# Shaping a minibinder against pyridoxine/pyridoxamine 5'-phosphate oxidase

We begin with a three-helix minibinder of 91 residues, which lays its second helix along pyridoxine/pyridoxamine 5'-phosphate oxidase from Mycobacterium tuberculosis. Nothing here is measured: every structure and every effect is a prediction.

Here is the target: MDDDAQMVAIDKDQLARMRGEYGPEKDGCGDLDFDWLDDGWLTLLRRWLNDAQRAGVSEPNAMVLATVADGKPVTRSVLCKILDESGVAFFTSYTSAKGEQLAVTPYASATFPWYQLGRQAHVQGPVSKVSTEEIFTYWSMRPRGAQLGAWASQQSRPVGSRAQLDNQLAEVTRRFADQDQIPVPPGWGGYRIAPEIVEFWQGRENRMHNRIRVANGRLERLQP

And here is the starting binder: SMEEEAEESEKILDEFLEYPMTKEEEKVYTDVNNAYYKAIASYEKVEELKASGENEKALKVFEEDFLKYLKEFEEKAEELTKMIEESLAAQ

A model of the two together, with the target as the first chain:
């Protein structure tokens, strides 16, 4: 009886002791070092993204986006949909909370949290809108259900219930039922984070993690 | 300016959405919206080519793509306007 009740209760020391171990026997890799960046940050980031996909990470392109709201940090997860020398890009409603925040403070950071592989990648810099061609191209590849969802939702705005949200989706679904192409909704687009600072992190034993930062054309090893 | 013309076109698109369109009108709205995005994307390509000094290619994109999609936008927007006017008159 007492053991069952104790097993349900959260021990205050359990949180303090939670940790994962890292190392070459767990990930099968050598140490992250400057020569991994011989072909630049983009080549390494693409390789790490591919490694995450091959390892079965369910959303390997998911990244935690940090923005500023009235001088305060705010985060949420977004999907990286474009990755090139100009940086990383994601798509959203421009009238969402993140869209309004970026309109005021056009600077962001994003972290790919591949903890399953003992890795993190970080990109931060100035933010700009993606091109109209990029918006139309990506929209055209977006699954129909996601296109309908974008029309049905006023992203970040309150709604009274789940049932109300489901009804909005059902109405949009009926509205477009007779056509194969769904138009881009008003105010839907994308943002690009320029790669002012890029950082790679690789977990190692005893918290002696490898960290390498790319900024202003220079590579620096950072202490963990 | 092109920025002013784009803003006017977006206003036109937004105004159509305030009207409860029939399914046939929705299909034409989709054509108007698609033509708008293609026209603006073509114009952005023209500006990119001009910035890189490829003026002959810029002119070709302007004449063959931008003007084509702008005309499609204007024709489809006029068609949608007429369809809506006919729907209102039939009420």
């Amino acid at each position: 009886m007492d053991d069952d009740a104790q097993m349900v209760a959260i021990d205050k020391d359990q949180l303090a002791r939670m940790r994962g171990e890292y190392g070459p026997e767990k990930d099968g890799c050598g140490d992250l070092d400057f020569d991994w960046l011989d072909d630049g940050w983009l080549t390494l980031l693409r390789r790490w993204l591919n490694d995450a996909q091959r390892a079965g990470v369910s959303e390997p392109n998911a990244m935690v986006l940090a923005t500023v709201a009235d001088g305060k940090p705010v985060t949420r997860s977004v999907l990286c949909k474009i990755l090139d020398e100009s940086g990383v890009a994601f798509f959203t409603s421009y009238t969402s909370a993140k869209g309004e925040q970026l309109a005021v403070t056009p600077y962001a950071s994003a972290t790919f949290p591949w903890y399953q592989l003992g890795r993190q990648a970080h990109v931060q810099g100035p933010v700009s809108k993606v091109s109209t061609e990029e918006i139309f191209t990506y929209w055209s590849m977006r699954p129909r259900g996601a296109q309908l969802g974008a029309w049905a939702s006023q992203q970040s705005r309150p709604v009274g219930s789940r049932a109300q949200l489901d009804n909005q989706l059902a109405e949009v679904t009926r509205r477009f039922a007779d056509q194969d192409q769904i138009p881009v909704p008003p105010g839907w687009g994308g943002y690009r984070i320029a790669p002012e600072i890029v950082e790679f992190w690789q977990g190692r034993e005893n918290r002696m993690h490898n960290r390498i930062r790319v900024a202003n054309g220079r590579l620096e090893r950072l202490q963990p | 300016s092109m920025e002013e013309e784009a803003e006017e076109s977006e206003k036109i698109l937004d105004e159509f959405l305030e009207y409860p369109m029939t399914k046939e009108e929705e299909k034409v709205y989709t054509d108007v919206n698609n033509a708008y995005y293609k026209a603006i994307a073509s114009y952005e390509k023209v500006e990119e080519l001009k910035a890189s000094g490829e003026n002959e290619k810029a002119l070709k994109v302007f004449e063959e793509d931008f003007l084509k999609y702008l005309k499609e936008f204007e024709e489809k927007a006029e068609e949608l306007t007429k369809m809506i006017e006919e729907s209102l008159a039939a009420q």

At one end of helix 2, the binder's Lys23 and Glu26 form salt bridges with the target's Asp178 and Arg175. In the middle, binder Thr30, Asn33 and Asn34 hydrogen-bond to a target loop at Gln179, Val184 and Gln181. Further along, binder Tyr37 lies against target Thr132, Phe136 and Val184, and binder Glu44 hydrogen-bonds to Thr132. From helix 1, Leu17 reaches target Trp151 and Pro186.

Each variant is built from, and compared with, the best design so far, which we call the parent. Substitutions are always in the binder, and residues numbered above 91 always belong to the target.

## The periphery and the Arg175 edge

With Lys11Glu+Phe16Leu+Val46Ile, predicted affinity decreases sharply. None of these positions holds a steady contact with the target in the parent, yet the variant cannot be placed reliably. An effect on the binder's own fold is possible, but the contacts offer no explanation.

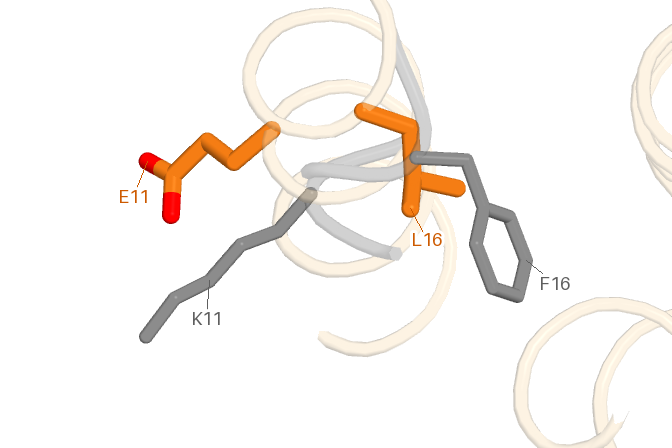
Lys11Glu+Phe16Leu, with old side chains gray and new ones orange; target residues, blue in these close-ups, are too distant to appear here. Here and below, any dashes link polar atoms that lie close in one sampled model; the text goes by what most predictions agree on, which may be fewer bonds.

Ser1Gly+Met21Lys gives a lower predicted affinity. Position 1 stays clear of the target, while Met21, in a binder loop, grazes target Arg175. Lysine puts a positive charge beside that arginine, and binder Lys27 loses its packing against Asp178 and Gln179. Repulsion may contribute, though the substitutions are not separated.

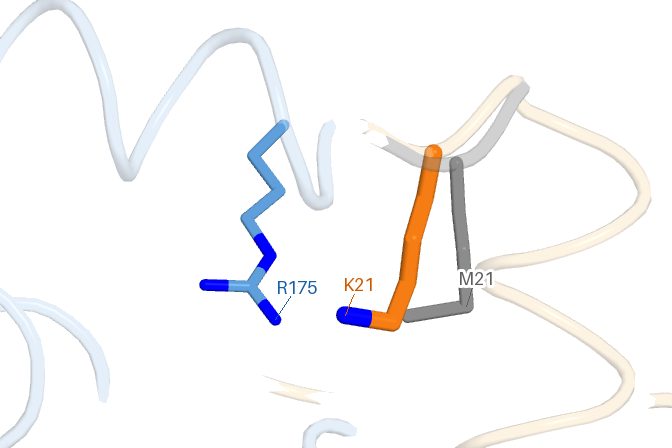
Met21Lys beside target Arg175.

For Glu26Tyr, predicted affinity increases greatly. The glutamate's salt bridge to target Arg175 is gone, but the tyrosine hydrogen-bonds to that arginine and lies against both it and Phe176. Binder Tyr29 also gains contact with Trp151. An exposed salt bridge competes with water, so a ring that covers more surface while keeping a polar partner plausibly offers more. This variant becomes the parent.

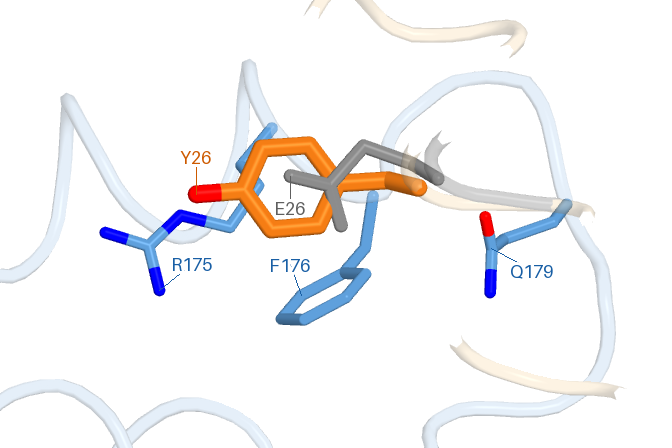
Glu26Tyr with target Arg175, Phe176 and Gln179.

## The middle of helix 2

Predicted affinity is far lower with Asp14Ala+Lys23Glu+Tyr37Glu, and no dependable binding arrangement emerges. In the parent, Asp14 only brushes target Pro186, Lys23 pairs with Asp178, and Tyr37 covers a largely nonpolar patch. One new glutamate would face a like charge and the other would be poorly solvated, so either could be responsible.

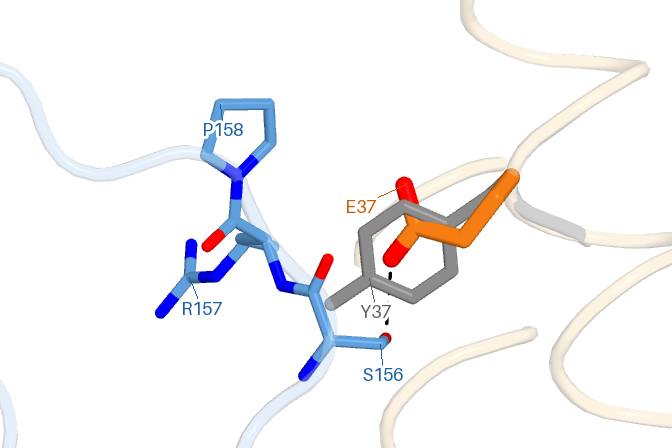
Tyr37Glu, with the parent overlaid on the variant's pose near target Ser156, Arg157 and Pro158.

Now take Leu13Tyr+Asn34Phe: predicted affinity increases. Asn34 touches target Phe136 and hydrogen-bonds to Gln181, whereas phenylalanine settles against Phe136, Gln181, Ile182 and Pro183. On helix 1, the new Tyr13 only grazes Val184, and elsewhere Tyr26 loses its hydrogen bond to Arg175. The broader nonpolar contact at 34 is the likelier cause, although we cannot isolate it. Both substitutions are carried forward.

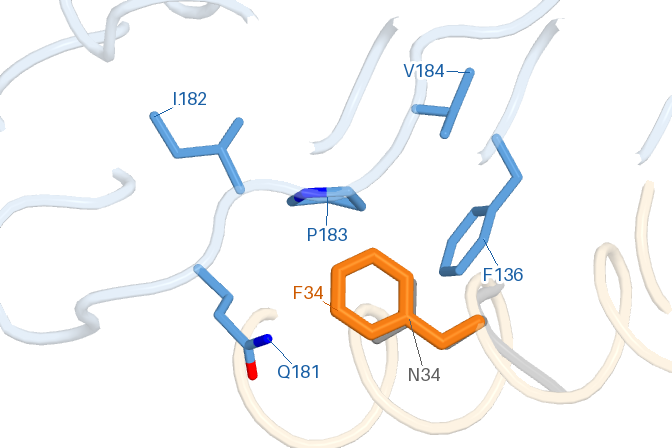
Asn34Phe among target Phe136 and Gln181 through Val184.

## The rim and the supporting helices

Glu7Ala+Ile40Val+Ser87Thr leaves predicted affinity about the same. Valine, one carbon smaller than isoleucine, still reaches target Thr132, and positions 7 and 87 lie off the interface. We keep the parent.

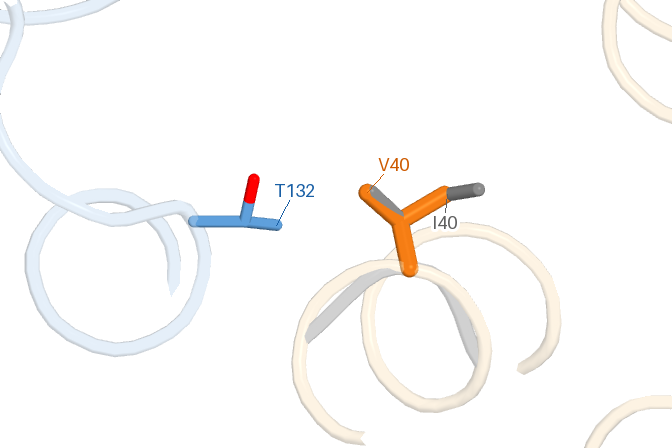
Ile40Val beside target Thr132.

With Glu78Ala, predicted affinity is essentially unchanged. Neither side chain at this helix 3 position engages the target. Binder Tyr26 regains its hydrogen bond to Arg175, apparently to little effect, and the substitution is not kept.

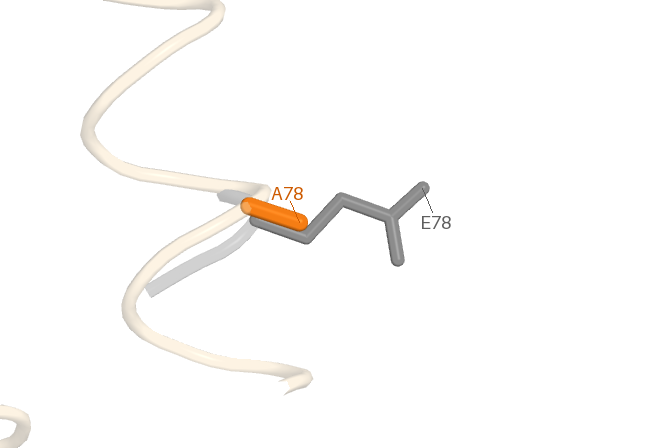
Glu78Ala, with no target residue near enough to draw.

Lys76Glu also makes no appreciable difference to predicted affinity. It reverses a charge on helix 3, but neither residue has a partner on the target, and the parent stands.

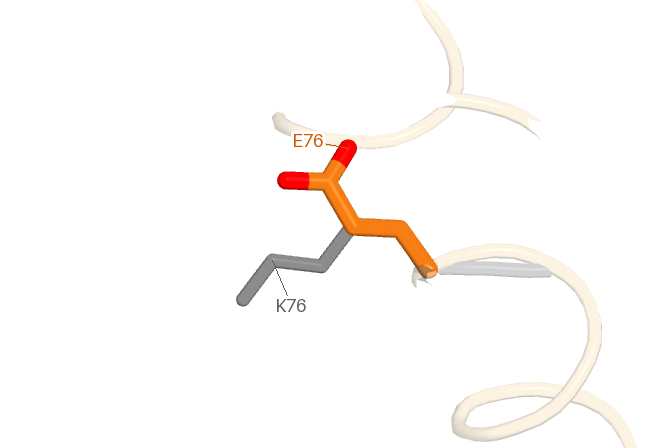
Lys76Glu, with the target out of range.

For Met21Lys+Glu56Ala, predicted affinity decreases. Neither position makes a lasting target contact before or after, though binder Leu17 loses Trp151. Both variants containing Met21Lys fare worse, which casts suspicion on it. Here, however, the lysine shows no close approach to Arg175, so direct repulsion is not a sufficient explanation.

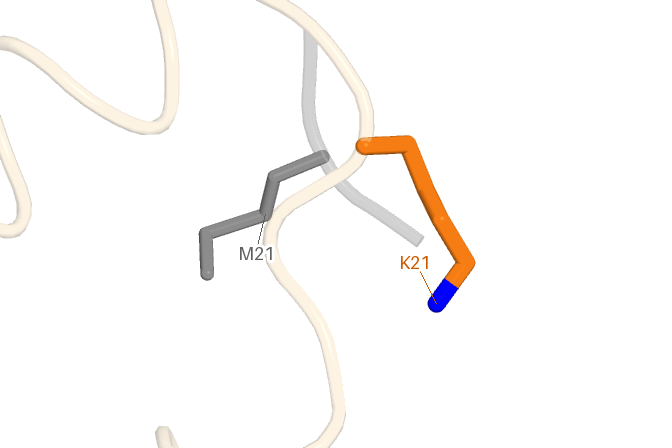
Met21Lys, with no target residue close enough to show.

## Along the target loop and behind it

Lys27Tyr+Phe34Val brings a steep decrease in predicted affinity, and the binder's placement becomes uncertain. The parent's Lys27 rests on target Asp178 and Gln179, while Phe34 spans Phe136 and the loop. Valine is probably too short for that span, and tyrosine removes a positive charge beside an aspartate. We cannot apportion the loss.

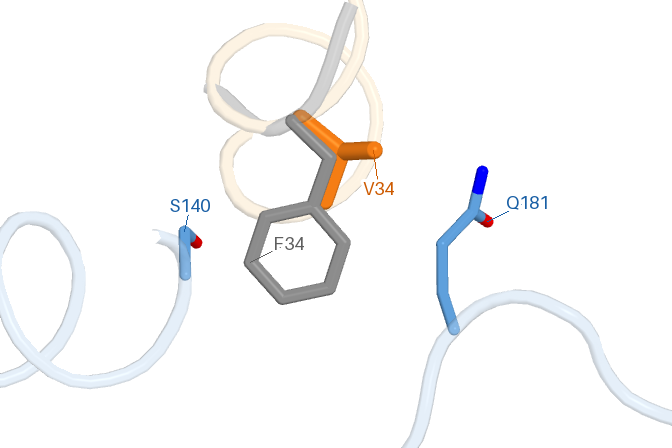
Phe34Val, with the parent overlaid on the variant's pose near target Ser140 and Gln181.

Predicted affinity is slightly higher with Ser9Ala+Ser42Ala+Glu86Ala. These positions, one on each helix, have no steady target contact in either design. Alanine favors helices and may steady the fold, but the contacts themselves do not explain the gain. This becomes the parent.

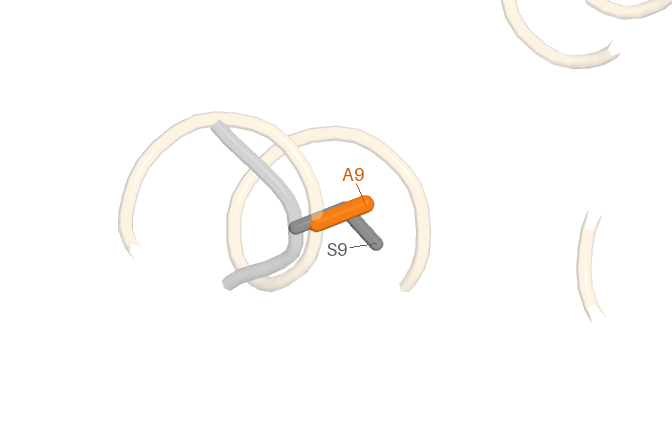
Ser9Ala, with no target residue within drawing distance.

With Tyr13Leu+Asn33Asp, predicted affinity is much lower, and the model finds no convincing pose. Position 13, which only skims target Val184, returns to a leucine that earlier parents accommodate. Asn33 sits against Pro183 and hydrogen-bonds to the backbone of Val184. Aspartate lacks the amide's hydrogen-bond donor and adds a charge, making it the stronger suspect, though it is not tested alone.

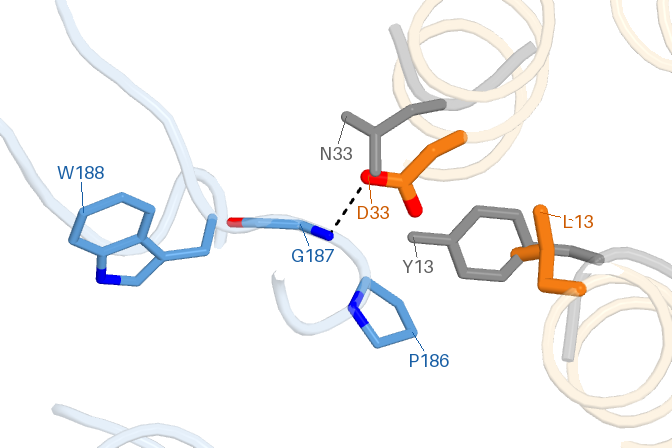
Tyr13Leu+Asn33Asp, with the parent overlaid on the variant's pose near target Pro186, Gly187 and Trp188.

## Around Thr132 and Phe136

When we make Ala41Leu, predicted affinity decreases. Alanine fits against target Thr132 and Glu133. Leucine keeps only Glu133, and binder Tyr37, one helical turn away, loses Thr132 too. The larger side chain seems to prop the surfaces apart.

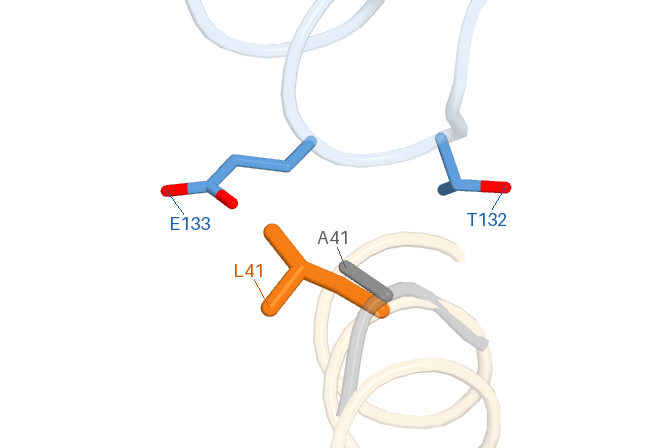
Ala41Leu facing target Thr132 and Glu133.

Predicted affinity is lower for Tyr37Thr. Threonine retains target Phe136 but loses Thr132 and Val184. Binder Lys23 gains contact with Arg174 and Tyr26 hydrogen-bonds to Arg175, without making up the difference. This single substitution suggests that the ring's reach across the patch matters.

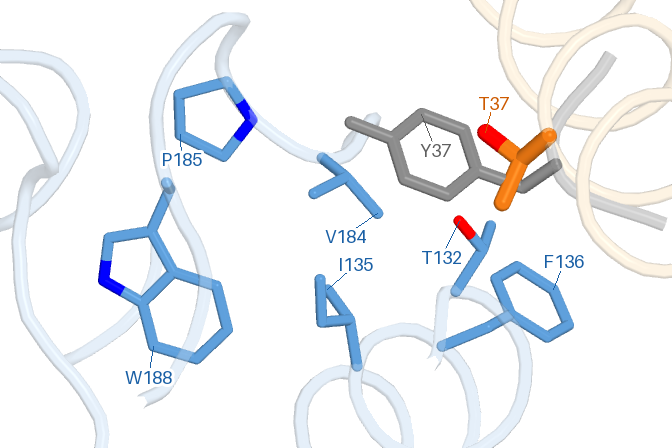
Tyr37Thr with nearby target residues, including Thr132, Phe136 and Val184.

Tyr37Lys+Phe62Tyr+Glu74Gln gives a far lower predicted affinity, with no trustworthy placement on the target. A flexible, charged chain replaces the ring that covers Thr132, Phe136 and Val184. The other two positions, on helix 3, do not engage the target in the parent, although they could affect the fold.

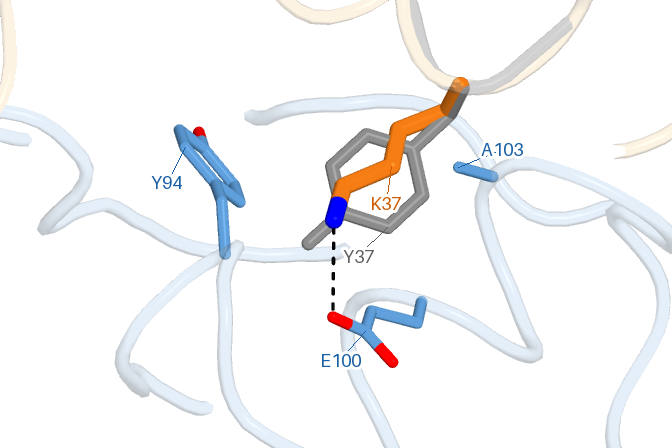
Tyr37Lys, with the parent overlaid on the variant's pose near target Tyr94, Glu100 and Ala103.

With Glu44Thr, predicted affinity decreases. Glutamate hydrogen-bonds to both the backbone and the side chain of target Thr132, at the start of a helix, where exposed backbone amides generally welcome a carboxylate. Threonine, presumably too short, makes no lasting contact. Elsewhere, binder Leu17 loses Trp151 while Lys23 picks up Arg174.

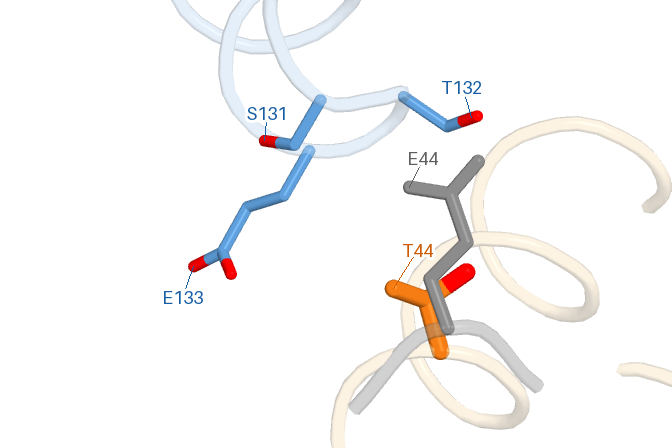
Glu44Thr near target Ser131, Thr132 and Glu133.

For Tyr13Phe+Tyr37Lys+Ile40Val, the decrease in predicted affinity is large. Lys37 reaches target Thr132 and Val184 but misses Phe136. Phe13 brushes Pro186 instead of Val184, and Val40 keeps Thr132, which binder Ala41 loses. Added contacts with Asp178, Arg175 and Ser131 do not compensate. Since an earlier variant tolerates Ile40Val and position 13 is marginal, the lost ring at 37 is the likeliest cause.

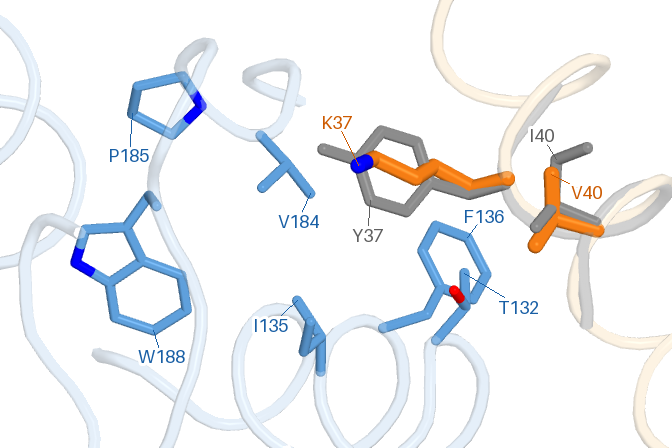
Tyr37Lys+Ile40Val with target residues including Thr132, Phe136 and Val184.

Predicted affinity decreases steeply with Tyr26Asp+Thr30Met+Tyr37Leu. Asp26 restores a salt bridge to target Arg175 but gives up Phe176. Met30 adds contact with Ile182 at the cost of the hydrogen bond to Gln179. Leu37 holds Thr132 and Val184 without Phe136. Binder Tyr13 gains Pro186, but Leu17 loses Trp151 and Lys27 leaves Asp178 and Gln179. With changes so widespread, no single substitution can take the blame.

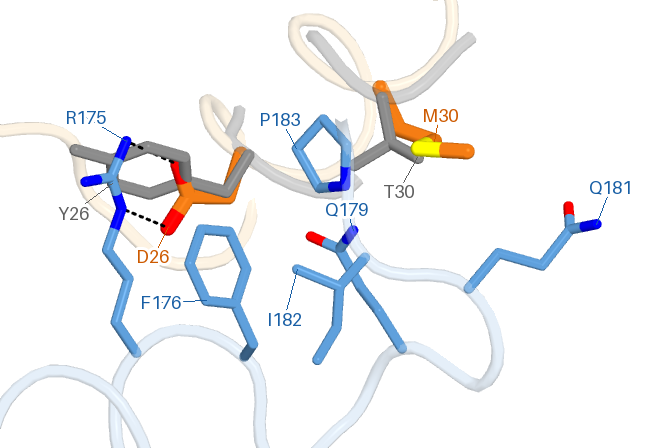
Tyr26Asp+Thr30Met with target Arg175, Phe176, Gln179 and Gln181 through Pro183.

With Tyr37Gln+Ile40Leu, predicted affinity is far lower. Leu40 still meets target Thr132, while Gln37 keeps only Phe136. Leucine may share the responsibility, but again a replacement at 37 covers only part of the tyrosine's patch.

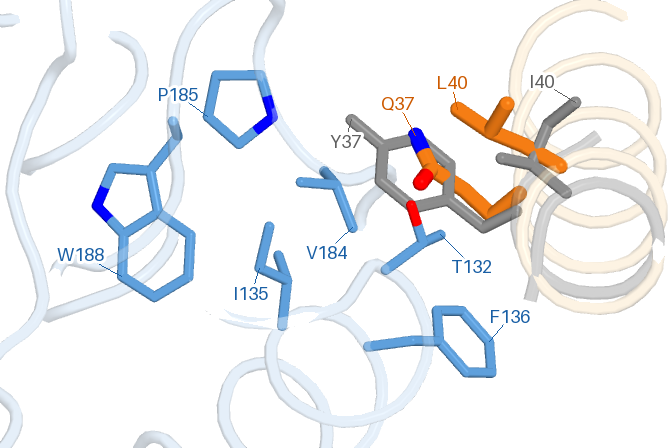
Tyr37Gln+Ile40Leu with target residues including Thr132, Phe136 and Val184.

## The whole interface

The best design overall carries Ser9Ala+Leu13Tyr+Glu26Tyr+Asn34Phe+Ser42Ala+Glu86Ala. Its predicted affinity is far higher than that of the starting design, and its interface is modelled with confidence.

Here is its sequence: SMEEEAEEAEKIYDEFLEYPMTKEEYKVYTDVNFAYYKAIAAYEKVEELKASGENEKALKVFEEDFLKYLKEFEEKAEELTKMIEASLAAQ

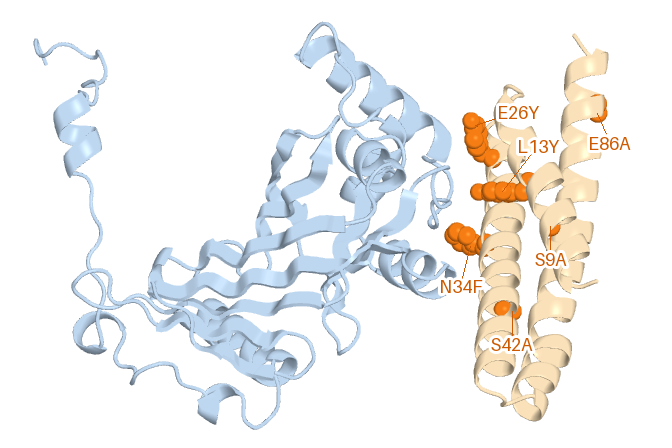
The final complex, with the target pale blue, the binder pale orange and side chains that differ from the start as orange spheres.

So what does this target want? The predictions favor a helix with aromatic side chains along one face. Binder Tyr26, the clearest single gain, lies against target Arg175 and Phe176. Phe34, which arrives together with Tyr13, bridges Phe136 and the loop from Gln181 to Pro183. Tyr37 joins Thr132, Phe136 and Val184 as no tested replacement does.

Around those rings, the predictions favor a small residue at binder position 41 and a glutamate at 44 that reaches Thr132. Evidence from combined substitutions also supports keeping the hydrogen bonds of Thr30 and Asn33, and the lysines at 23 and 27 beside target Asp178. Exchanges at 76 and 78, away from the interface, matter little. The changes to avoid, on these predictions, are removing the ring at 37, adding bulk at 41, shortening 44 and, less certainly, putting lysine at 21 or aspartate at 33.